# Shaping a nanobody to a bacterial phosphoesterase

The surface this nanobody covers on its target, a bacterial phosphoesterase, spans a helical stretch, several strands and the neighbouring loops. The binder meets it with its three complementarity-determining regions (CDRs) and part of its framework.

Target sequence: MRIIVMSDTHRDFFAIQELVQKHQDAEIFIHLGDGASEFSQIVTLYPNHKFLNVRGNCDFGVEATLAGCFSCGIAKIFYTHGHMYSVKYDLDGLLDAAKEVGANVVLFGHTHVPLCTYRDGIHLMNPGSLGMPRGNNPSYGVIDITEKEIVCFVNEL

Starting binder: QVQLVETGGGLVQPGGSLRLSCTASGFTLSSHEMHWVRQAPGKGLEWLSGILSRSGYKFYADSVKGRFTISRDNAKNTLYLQMNSLQPDDTAVYFCAKLDFDEEEPATLYWGQGTQVTVSS

Here is the predicted structure of the unmutated complex.
């Protein structure tokens, strides 16, 4: 199973469309916030794909939740934009929130800086910004889940 | 039966203080991640502060850090927001919110009807 993770697209509809077209065999596409308008347009164009999103700090007038958690095989995935967990300062609060719900995968955005690491039994990933990267090329995250392992990595668009 | 009731809003002068209360019924407040959010006239929802259930870890948005303090009184099943150094930009309807995580889908967000805070001369 493959999950594609994007964040902080900031009105770049075409970057999202390119990503979906590149990974049409992915099971789930997750948008971590600050791009709800362009993401909703993509959802209408690809009715046969599963899309999840959360509200970012710049998503005005959006009816999206602030965080989510779901199970996918051996993974329990906690996903949020991250602004509610002070991720610009450190990740301790975010990890505490994830542990409270029993997640072993934590997805966040907001910083526009990609991160992919493993800490305290938790895969921790920021896909970076697809629309407004900071010091990097546009990037996105990939989660591959098998019966035996979870593999998280960040790709450039 | 889940209910959240916000109180303590009102009219205050710039630089003033208010304490908002959010009384919960139908659930134990300390067992859930709780937040304060606000909506200014003609604007979207803005997240302000949160508190985790077990650890009690507290979070603040940059716009309110140092001025607002989240707390709870578990015996009263009540969440608080102490707001100091209020400015006209703080004028909004304030809501407390409960995040309720499902095993299968995005967390359900419950909130009350809100309490109006107006900061004006």
């Amino acid at each position: 199973m493959r999950i594609i993770v994007m964040s902080d697209t900031h009105r770049d509809f075409f970057a999202i469309q390119e990503l979906v077209q590149k990974h049409q065999d992915a099971e789930i596409f997750i948008h971590l916030g600050d791009g709800a308008s362009e993401f909703s347009q993509i959802v209408t164009l690809y009715p046969n794909h599963k899309f999840l999103n959360v509200r970012g700090n710049c998503d005005f007038g959006v009816e999206a939740t602030l965080a989510g958690c779901f199970s996918c095989g051996i993974a329990k995935i906690f996903y949020t934009h991250g602004h509610m967990y002070s991720v610009k300062y450190d990740l301790d609060g975010l990890l505490d929130a994830a542990k409270e719900v029993g997640a072993n995968v934590v997805l966040f955005g907001h910083t526009h800086v990609p991160l992919c690491t493993y800490r305290d039994g938790i895969h921790l990933m920021n896909p970076g910004s697809l629309g407004m990267p900071r010091g990097n090329n546009p990037s996105y995250g990939v989660i591959d889940i098998t019966e035996k392992e979870i593999v998280c990595f960040v790709n450039e668009l | 039966q889940v209910q959240l009731v916000e109180t303590g809003g009102g009219l205050v002068q710039p630089g003033g203080s208010l304490r908002l209360s959010c009384t919960a019924s139908g659930f134990t407040l300390s067992s859930h991640e709780m937040h304060w959010v606000r909506q200014a006239p003609g604007k979207g929802l803005e997240w302000l502060s949160g508190i985790l259930s077990r650890s009690g870890y507290k979070f603040y948005a940059d716009s309110v850090k140092g001025r607002f303090t989240i707390s709870r009184d578990n015996a009263k099943n009540t969440l608080y927001l102490q707001m100091n150094s209020l400015q006209p930009d703080d004028t909004a309807v304030y809501f407390c919110a409960k995040l309720d995580f499902d095993e299968e889908e995005p967390a359900t967000l419950y909130w009350g009807q809100g309490t109006q805070v107006t900061v004006s001369s």

All structures and changes in binding described here come from computation, with none measured at the bench. Numbering is sequential along each chain and follows no antibody scheme. Each mutant is made from, and compared with, the parent sequence, meaning the best binder design up to that point.

## 1. Binder positions 33 and 59

Introduce p.Glu33Arg + p.Phe59Arg and what you get is a steep decline in predicted binding. In the parent sequence, Glu33 of CDR1 hydrogen-bonds to target Tyr85, while Phe59 of CDR2 rests against target Met84, Tyr85 and Gly93. The mutant cannot be placed reliably, so its contacts are unknown. Two long, positive side chains plausibly suit this largely nonpolar patch poorly. Neither is kept.

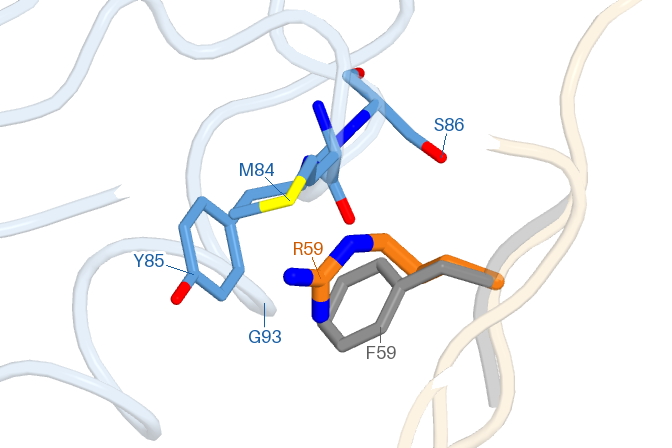
The p.Phe59Arg mutation is overlaid on the parent's pose near target Met84, Tyr85 and Gly93, with the old side chain gray, the new one orange and target residues blue. In every panel, a dashed line is a polar contact in that particular model; a bond that most other predictions lack is treated as absent in the text.

## 2. Binder positions 57 and 106

The pair p.Tyr57His + p.Pro106Tyr is expected to lower affinity for the target. Beforehand, Tyr57 of CDR2 lies against target Gly93, and Pro106 of CDR3 against target Thr65. The mutant has no dependable binding geometry, so contacts cannot explain the decline. The parent sequence stands.

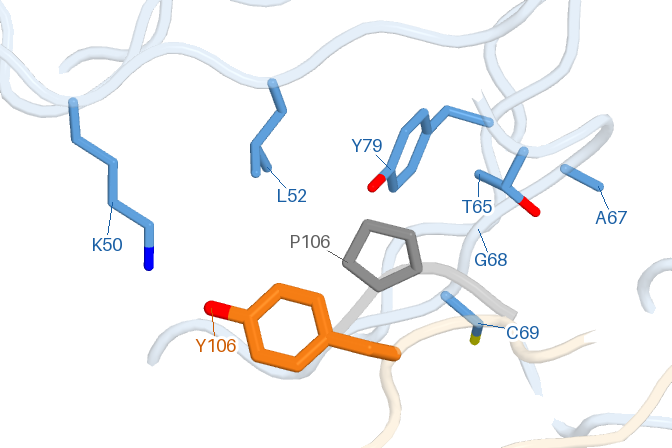
The p.Pro106Tyr mutation is overlaid on the parent's pose near target Thr65, Ala67 and Tyr79.

## 3. Binder positions 59 and 106

For p.Phe59Ile + p.Pro106Leu, predicted affinity is far lower than for the parent sequence. Branched aliphatic side chains replace the aromatic ring against target Met84 and Tyr85 and the proline against target Thr65. Poorer packing or a looser loop could be responsible, but the modelled complex is too uncertain to tell. Both mutations are dropped.

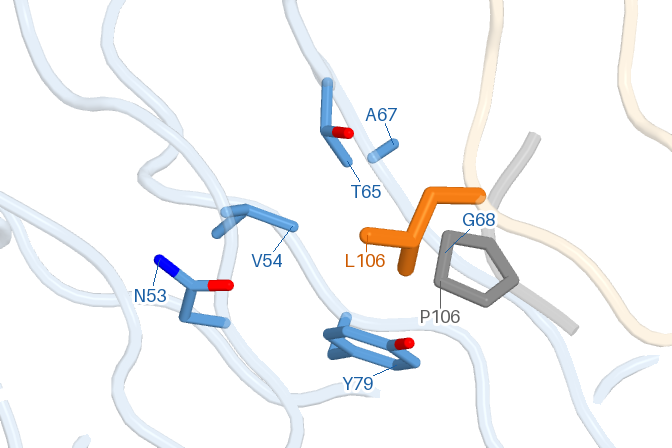
The p.Pro106Leu mutation is shown with target Asn53, Thr65 and Tyr79.

## 4. Binder position 103

Assessed for binding, the p.Glu103Asp mutant is predicted to hold the target about as strongly as the parent sequence. Glu103 of CDR3 only grazes target Cys69, whereas Asp103 forms a salt bridge with target Lys76 and a backbone hydrogen bond with target Ser71. Losses elsewhere may cancel these gains: binder Phe59 leaves target Met84, and binder Ala107 loses its bond to target Thr65. Glu103 stays.

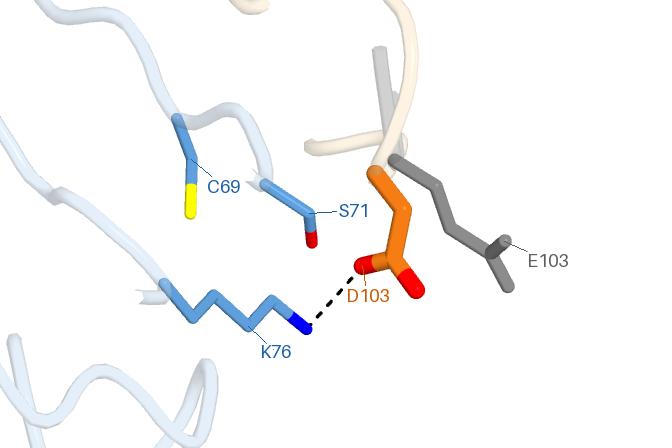
The p.Glu103Asp mutation is shown with target Cys69, Ser71 and Lys76.

## 5. Binder positions 104 and 106

Introduce p.Glu104Gly + p.Pro106Gln and predicted binding improves. Gln106 preserves the packing on target Thr65 and adds a hydrogen bond to the backbone of target Asn53, something a proline side chain cannot do. Position 104 makes little contact before or after, but the backbone of binder Glu105 gains a bond to target Tyr79. The new amide and glycine's flexibility may both help CDR3 settle. Both mutations enter the parent sequence.

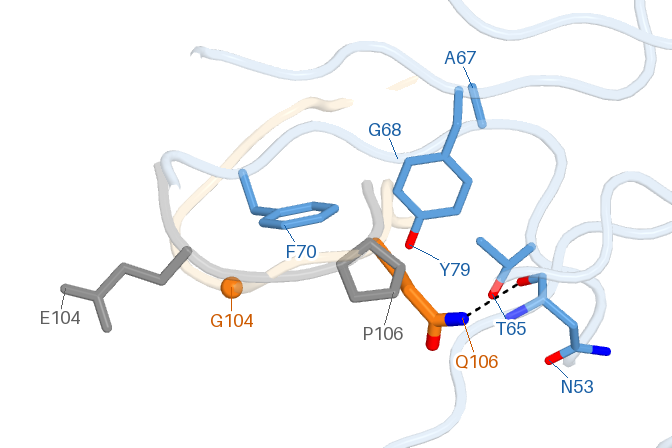
The p.Glu104Gly + p.Pro106Gln pair is shown with target Asn53, Thr65, Phe70 and Tyr79.

## 6. Binder positions 53 and 54

In CDR2, p.Ser53Asp + p.Arg54Gln is expected to lower affinity sharply. Both positions keep their backbone hydrogen bonds to target Glu100, and Gln54 packs there as arginine does. Asp53, however, replaces a hydroxyl bonded to that glutamate with a negative charge close beside it. Repulsion is a likely cause, although the paired change prevents certainty. The mutant is set aside.

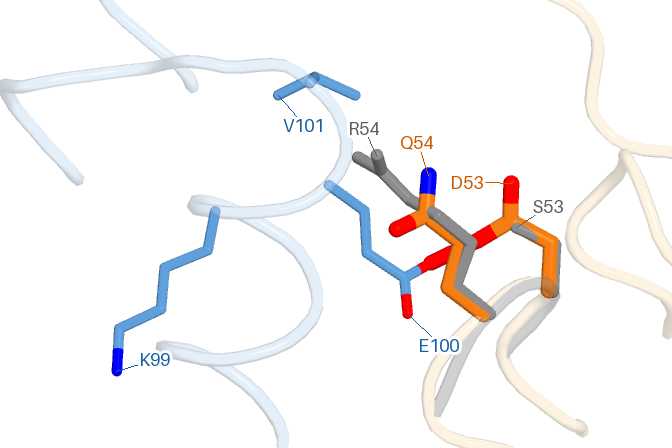
The p.Ser53Asp + p.Arg54Gln pair is shown with target Lys99, Glu100 and Val101.

## 7. Binder positions 53 and 57

For p.Ser53Asp + p.Tyr57Ser, computed affinity is far below that of the parent sequence. The mutations remove the hydroxyl bonded to target Glu100 and the ring that now lies against target Asp92 and Gly93. No trustworthy arrangement emerges, but the result fits the idea that an acid at binder position 53 is unwelcome. Neither mutation is retained.

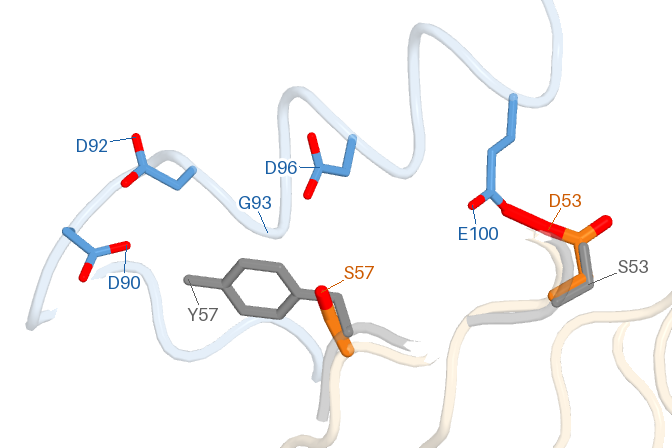
The p.Ser53Asp + p.Tyr57Ser pair is shown with target Asp92, Gly93, Asp96 and Glu100.

## 8. Binder positions 55 and 106

When p.Ser55Thr + p.Gln106His is assessed, the mutant is predicted to bind less strongly than the parent sequence. Ser55 bonds to target Glu100 through both backbone and side chain, while the bulkier Thr55 scarcely reaches it. His106 still rests on target Thr65 but lacks the bond to target Asn53. Either loss could account for the decline, and the parent sequence is unchanged.

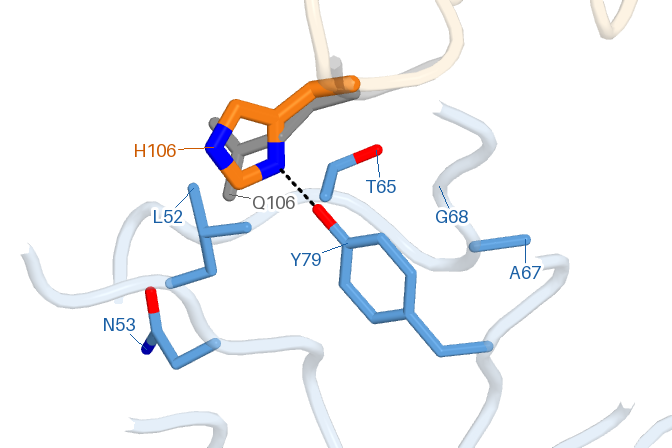
The p.Gln106His mutation is shown with target Asn53, Thr65 and Tyr79.

## 9. Binder positions 54 and 104

Introduce p.Arg54Ile + p.Gly104Tyr and you get essentially no shift in predicted binding. Ile54 retains the backbone bond and packing with target Glu100, suggesting that this contact does not need arginine's charge. Tyr104 finds no steady partner. Nearby contacts reshuffle: binder Ala107 gains a backbone bond to target Leu66, for example, while binder Glu105 loses its salt bridge to target Lys50. The mutations are not carried forward.

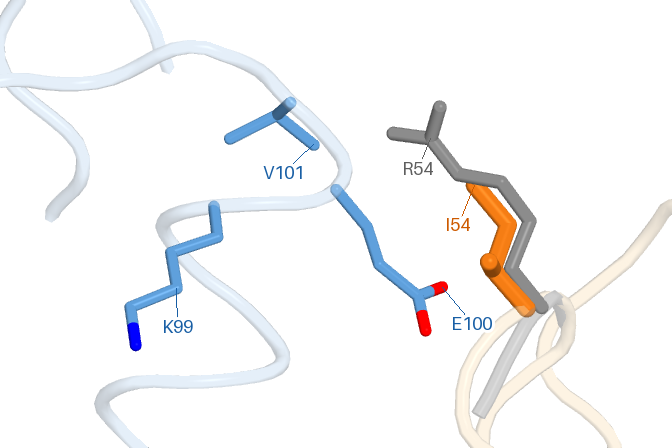
The p.Arg54Ile mutation is shown with target Lys99, Glu100 and Val101.

## 10. Binder position 57

On its own, p.Tyr57Arg is expected to raise affinity for the target. Arginine keeps tyrosine's packing against target Asp92 and Gly93 and adds a salt bridge to target Asp96. Here the gain belongs to a single mutation, probably because a long side chain with a positive tip complements this acidic helix. Arg57 joins the parent sequence.

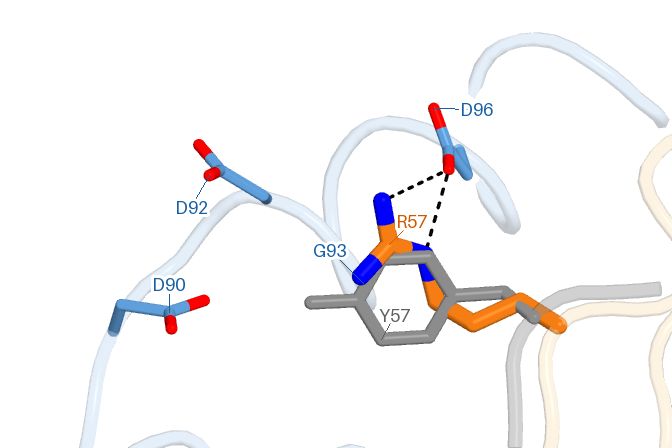
The p.Tyr57Arg mutation is shown with target Asp90, Asp92, Gly93 and Asp96.

## 11. Binder positions 59 and 109

For p.Phe59Ile + p.Leu109Val, modelled affinity is lower than for the parent sequence. Ile59 keeps target Tyr85 and Gly93 but loses target Met84, and binder Arg57 comes away from target Gly93. Val109 still meets target Leu66. New contacts, from binder Tyr60 to target Ser86 and binder Trp111 to target Leu66, apparently do not compensate for the smaller side chains. Phe59 and Leu109 stay.

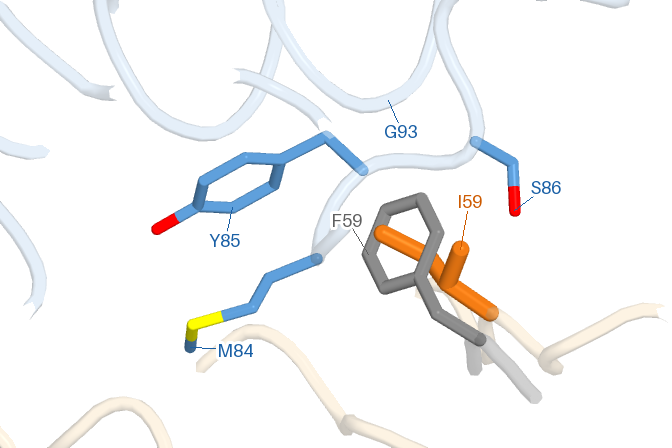
The p.Phe59Ile mutation is shown with target Met84, Tyr85, Ser86 and Gly93.

## 12. Binder positions 33 and 105

Assessed against the target, p.Glu33Ile + p.Glu105Tyr is predicted to bind far less strongly than the parent sequence. Isoleucine cannot reproduce the hydrogen bond from Glu33 to target Tyr85, nor tyrosine the salt bridge from Glu105 to target Lys50. With the mutant's placement unresolved, this result alone cannot say which matters. The pair is dropped.

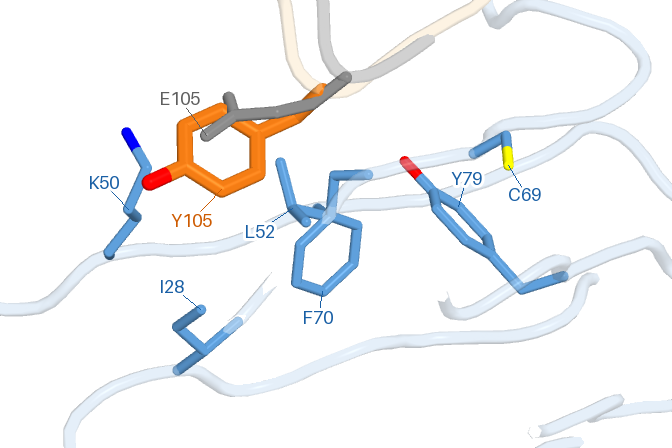
The p.Glu105Tyr mutation is shown with target Lys50, Leu52 and Phe70.

## 13. Binder position 99

Introduce p.Leu99Tyr and predicted binding declines. Leu99 of CDR3 only brushes target Leu66, Met84 and Tyr85. The larger tyrosine packs against the first two, but binder Leu109 loses its own contact with target Leu66. The ring may be crowding out a useful neighbour, so Leu99 is retained.

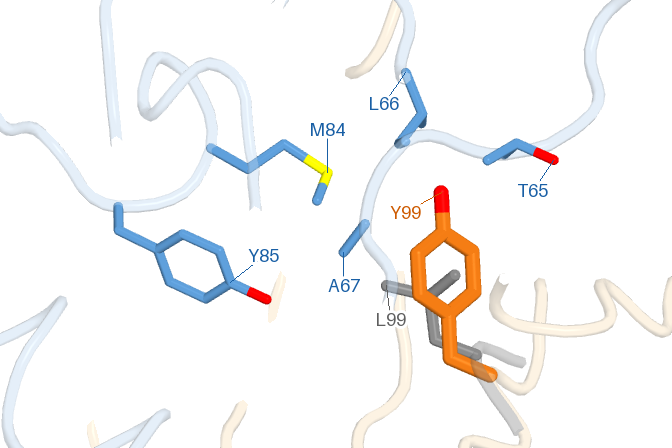
The p.Leu99Tyr mutation is shown with target Leu66, Met84 and Tyr85.

## 14. Binder positions 33 and 105

The combination p.Glu33Ala + p.Glu105Tyr is expected to lower affinity. Tyr105 exchanges the salt bridge with target Lys50 for packing and keeps the position's other contacts. Ala33 loses hold of target Tyr85, and binder His35, Asp62 and Leu109 lose their contacts with target Met84, Tyr89 and Leu66, respectively. Glu33 may therefore steady a wider region, though its effect is not isolated. The parent sequence stands.

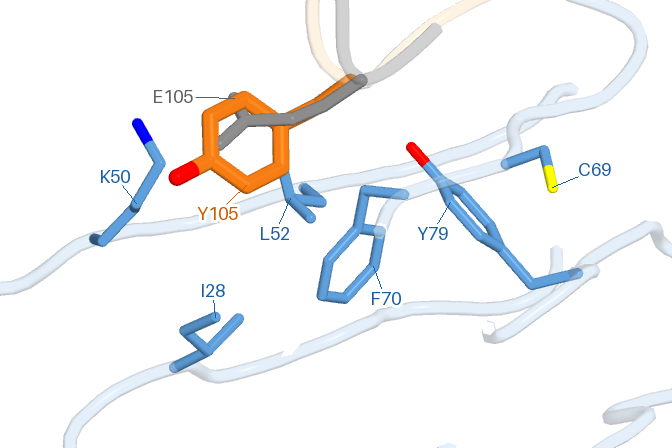
The p.Glu105Tyr mutation is shown with target Lys50, Leu52, Cys69 and Phe70.

## 15. Binder positions 32 and 99

For p.His32Phe + p.Leu99Tyr, predicted affinity is much lower than for the parent sequence. Tyr99 bonds to the backbone of target Leu66 and packs against target Leu66 and Ala67, while binder Leu109 again loses its contact. Neither side chain at position 32 steadily touches the target, so the contacts do not explain the size of the drop. Neither mutation is kept.

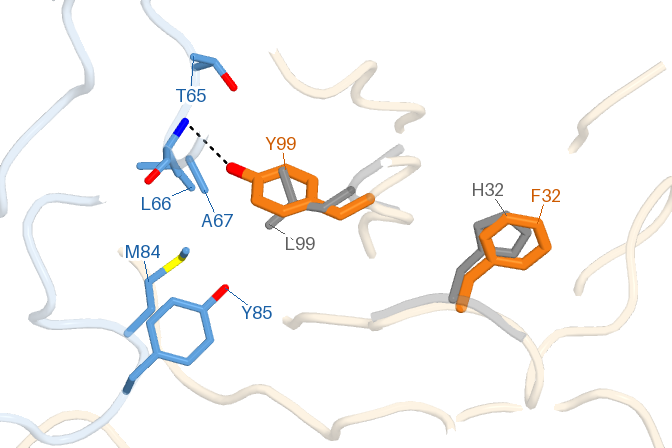
The p.His32Phe + p.Leu99Tyr pair is shown with target Leu66, Ala67 and Met84.

## 16. Binder positions 53 and 105

When p.Ser53Ala + p.Glu105Tyr is assessed, the mutant is predicted to bind more strongly than the parent sequence. Ala53 gives up the side-chain bond to target Glu100 but keeps the backbone one. Tyr105 loses the salt bridge, lies against target Lys50, Leu52 and Phe70, and preserves backbone bonds to target Cys69 and Tyr79.

An aromatic ring plausibly suits this mostly hydrophobic patch better than a carboxylate, although alanine may share the credit. The earlier declines with Tyr105 now point more towards the accompanying loss of Glu33. Both mutations enter the parent sequence.

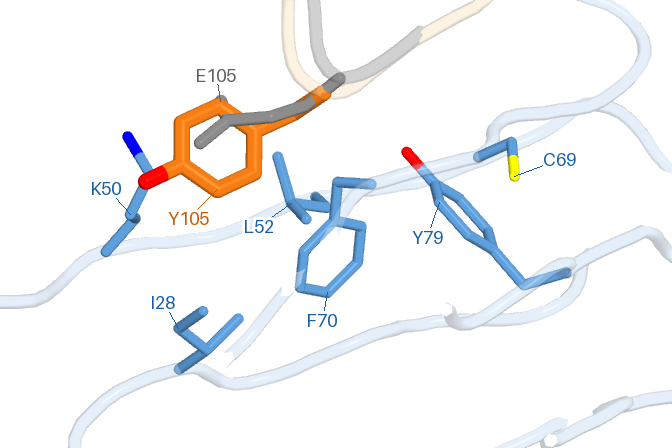
The p.Glu105Tyr mutation is shown with target Lys50, Leu52, Phe70 and Tyr79.

## 17. Binder position 105

Introduce p.Tyr105Arg and what you get is a large decline in predicted binding. Arg105 merely skims target Cys69, having lost tyrosine's packing and both backbone bonds. Since glutamate and tyrosine can each sit here, repulsion from target Lys50 is a reasonable explanation. Tyr105 stays.

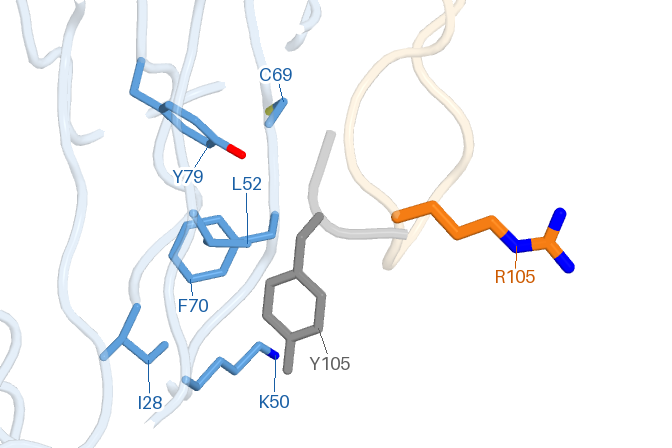
The p.Tyr105Arg mutation is shown with target Lys50, Leu52, Cys69 and Phe70.

## What this target wants from a binder

The best design overall is mutant 16, carrying p.Ser53Ala + p.Tyr57Arg + p.Glu104Gly + p.Glu105Tyr + p.Pro106Gln. Its interface is modelled with confidence, and its predicted binding is far better than that of the starting binder.

Final binder: QVQLVETGGGLVQPGGSLRLSCTASGFTLSSHEMHWVRQAPGKGLEWLSGILARSGRKFYADSVKGRFTISRDNAKNTLYLQMNSLQPDDTAVYFCAKLDFDEGYQATLYWGQGTQVTVSS

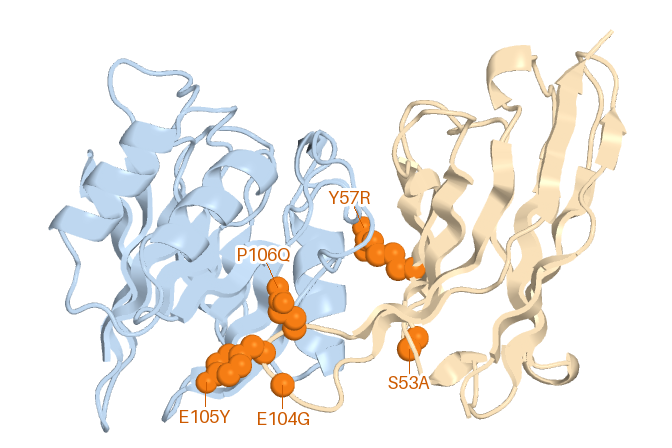
The whole final complex is shown with the target pale blue, the binder pale orange and side chains that differ from the start as orange spheres.

Along the target's acidic helix, the predictions favor arginine at binder position 57, reaching target Asp96, and backbone hydrogen bonds from binder positions 53 to 55 to target Glu100. Small, uncharged side chains appear to suit positions 53 and 55, while position 54 seems more tolerant.

Around target Met84 and Tyr85, they favor keeping the hydrogen bond from binder Glu33 and the ring of binder Phe59. Binder His35 and Trp47 also pack here, though neither is varied. Against target Leu66, the preferred arrangement has leucines at binder positions 99 and 109.

Across the target's strands, they favor a CDR3 that combines flexible Gly104, aromatic Tyr105 and the hydrogen-bonding amide of Gln106, supported by the packing of Phe101 and the backbone bonds of Ala107.

In the binder, the predictions argue against arginine at 105 and tyrosine at 99 and, on the evidence of paired mutations, against an acid at 53 or replacing Glu33 or Phe59. They favor matching charge to each patch of the target, and adding contacts only where neighbouring ones survive.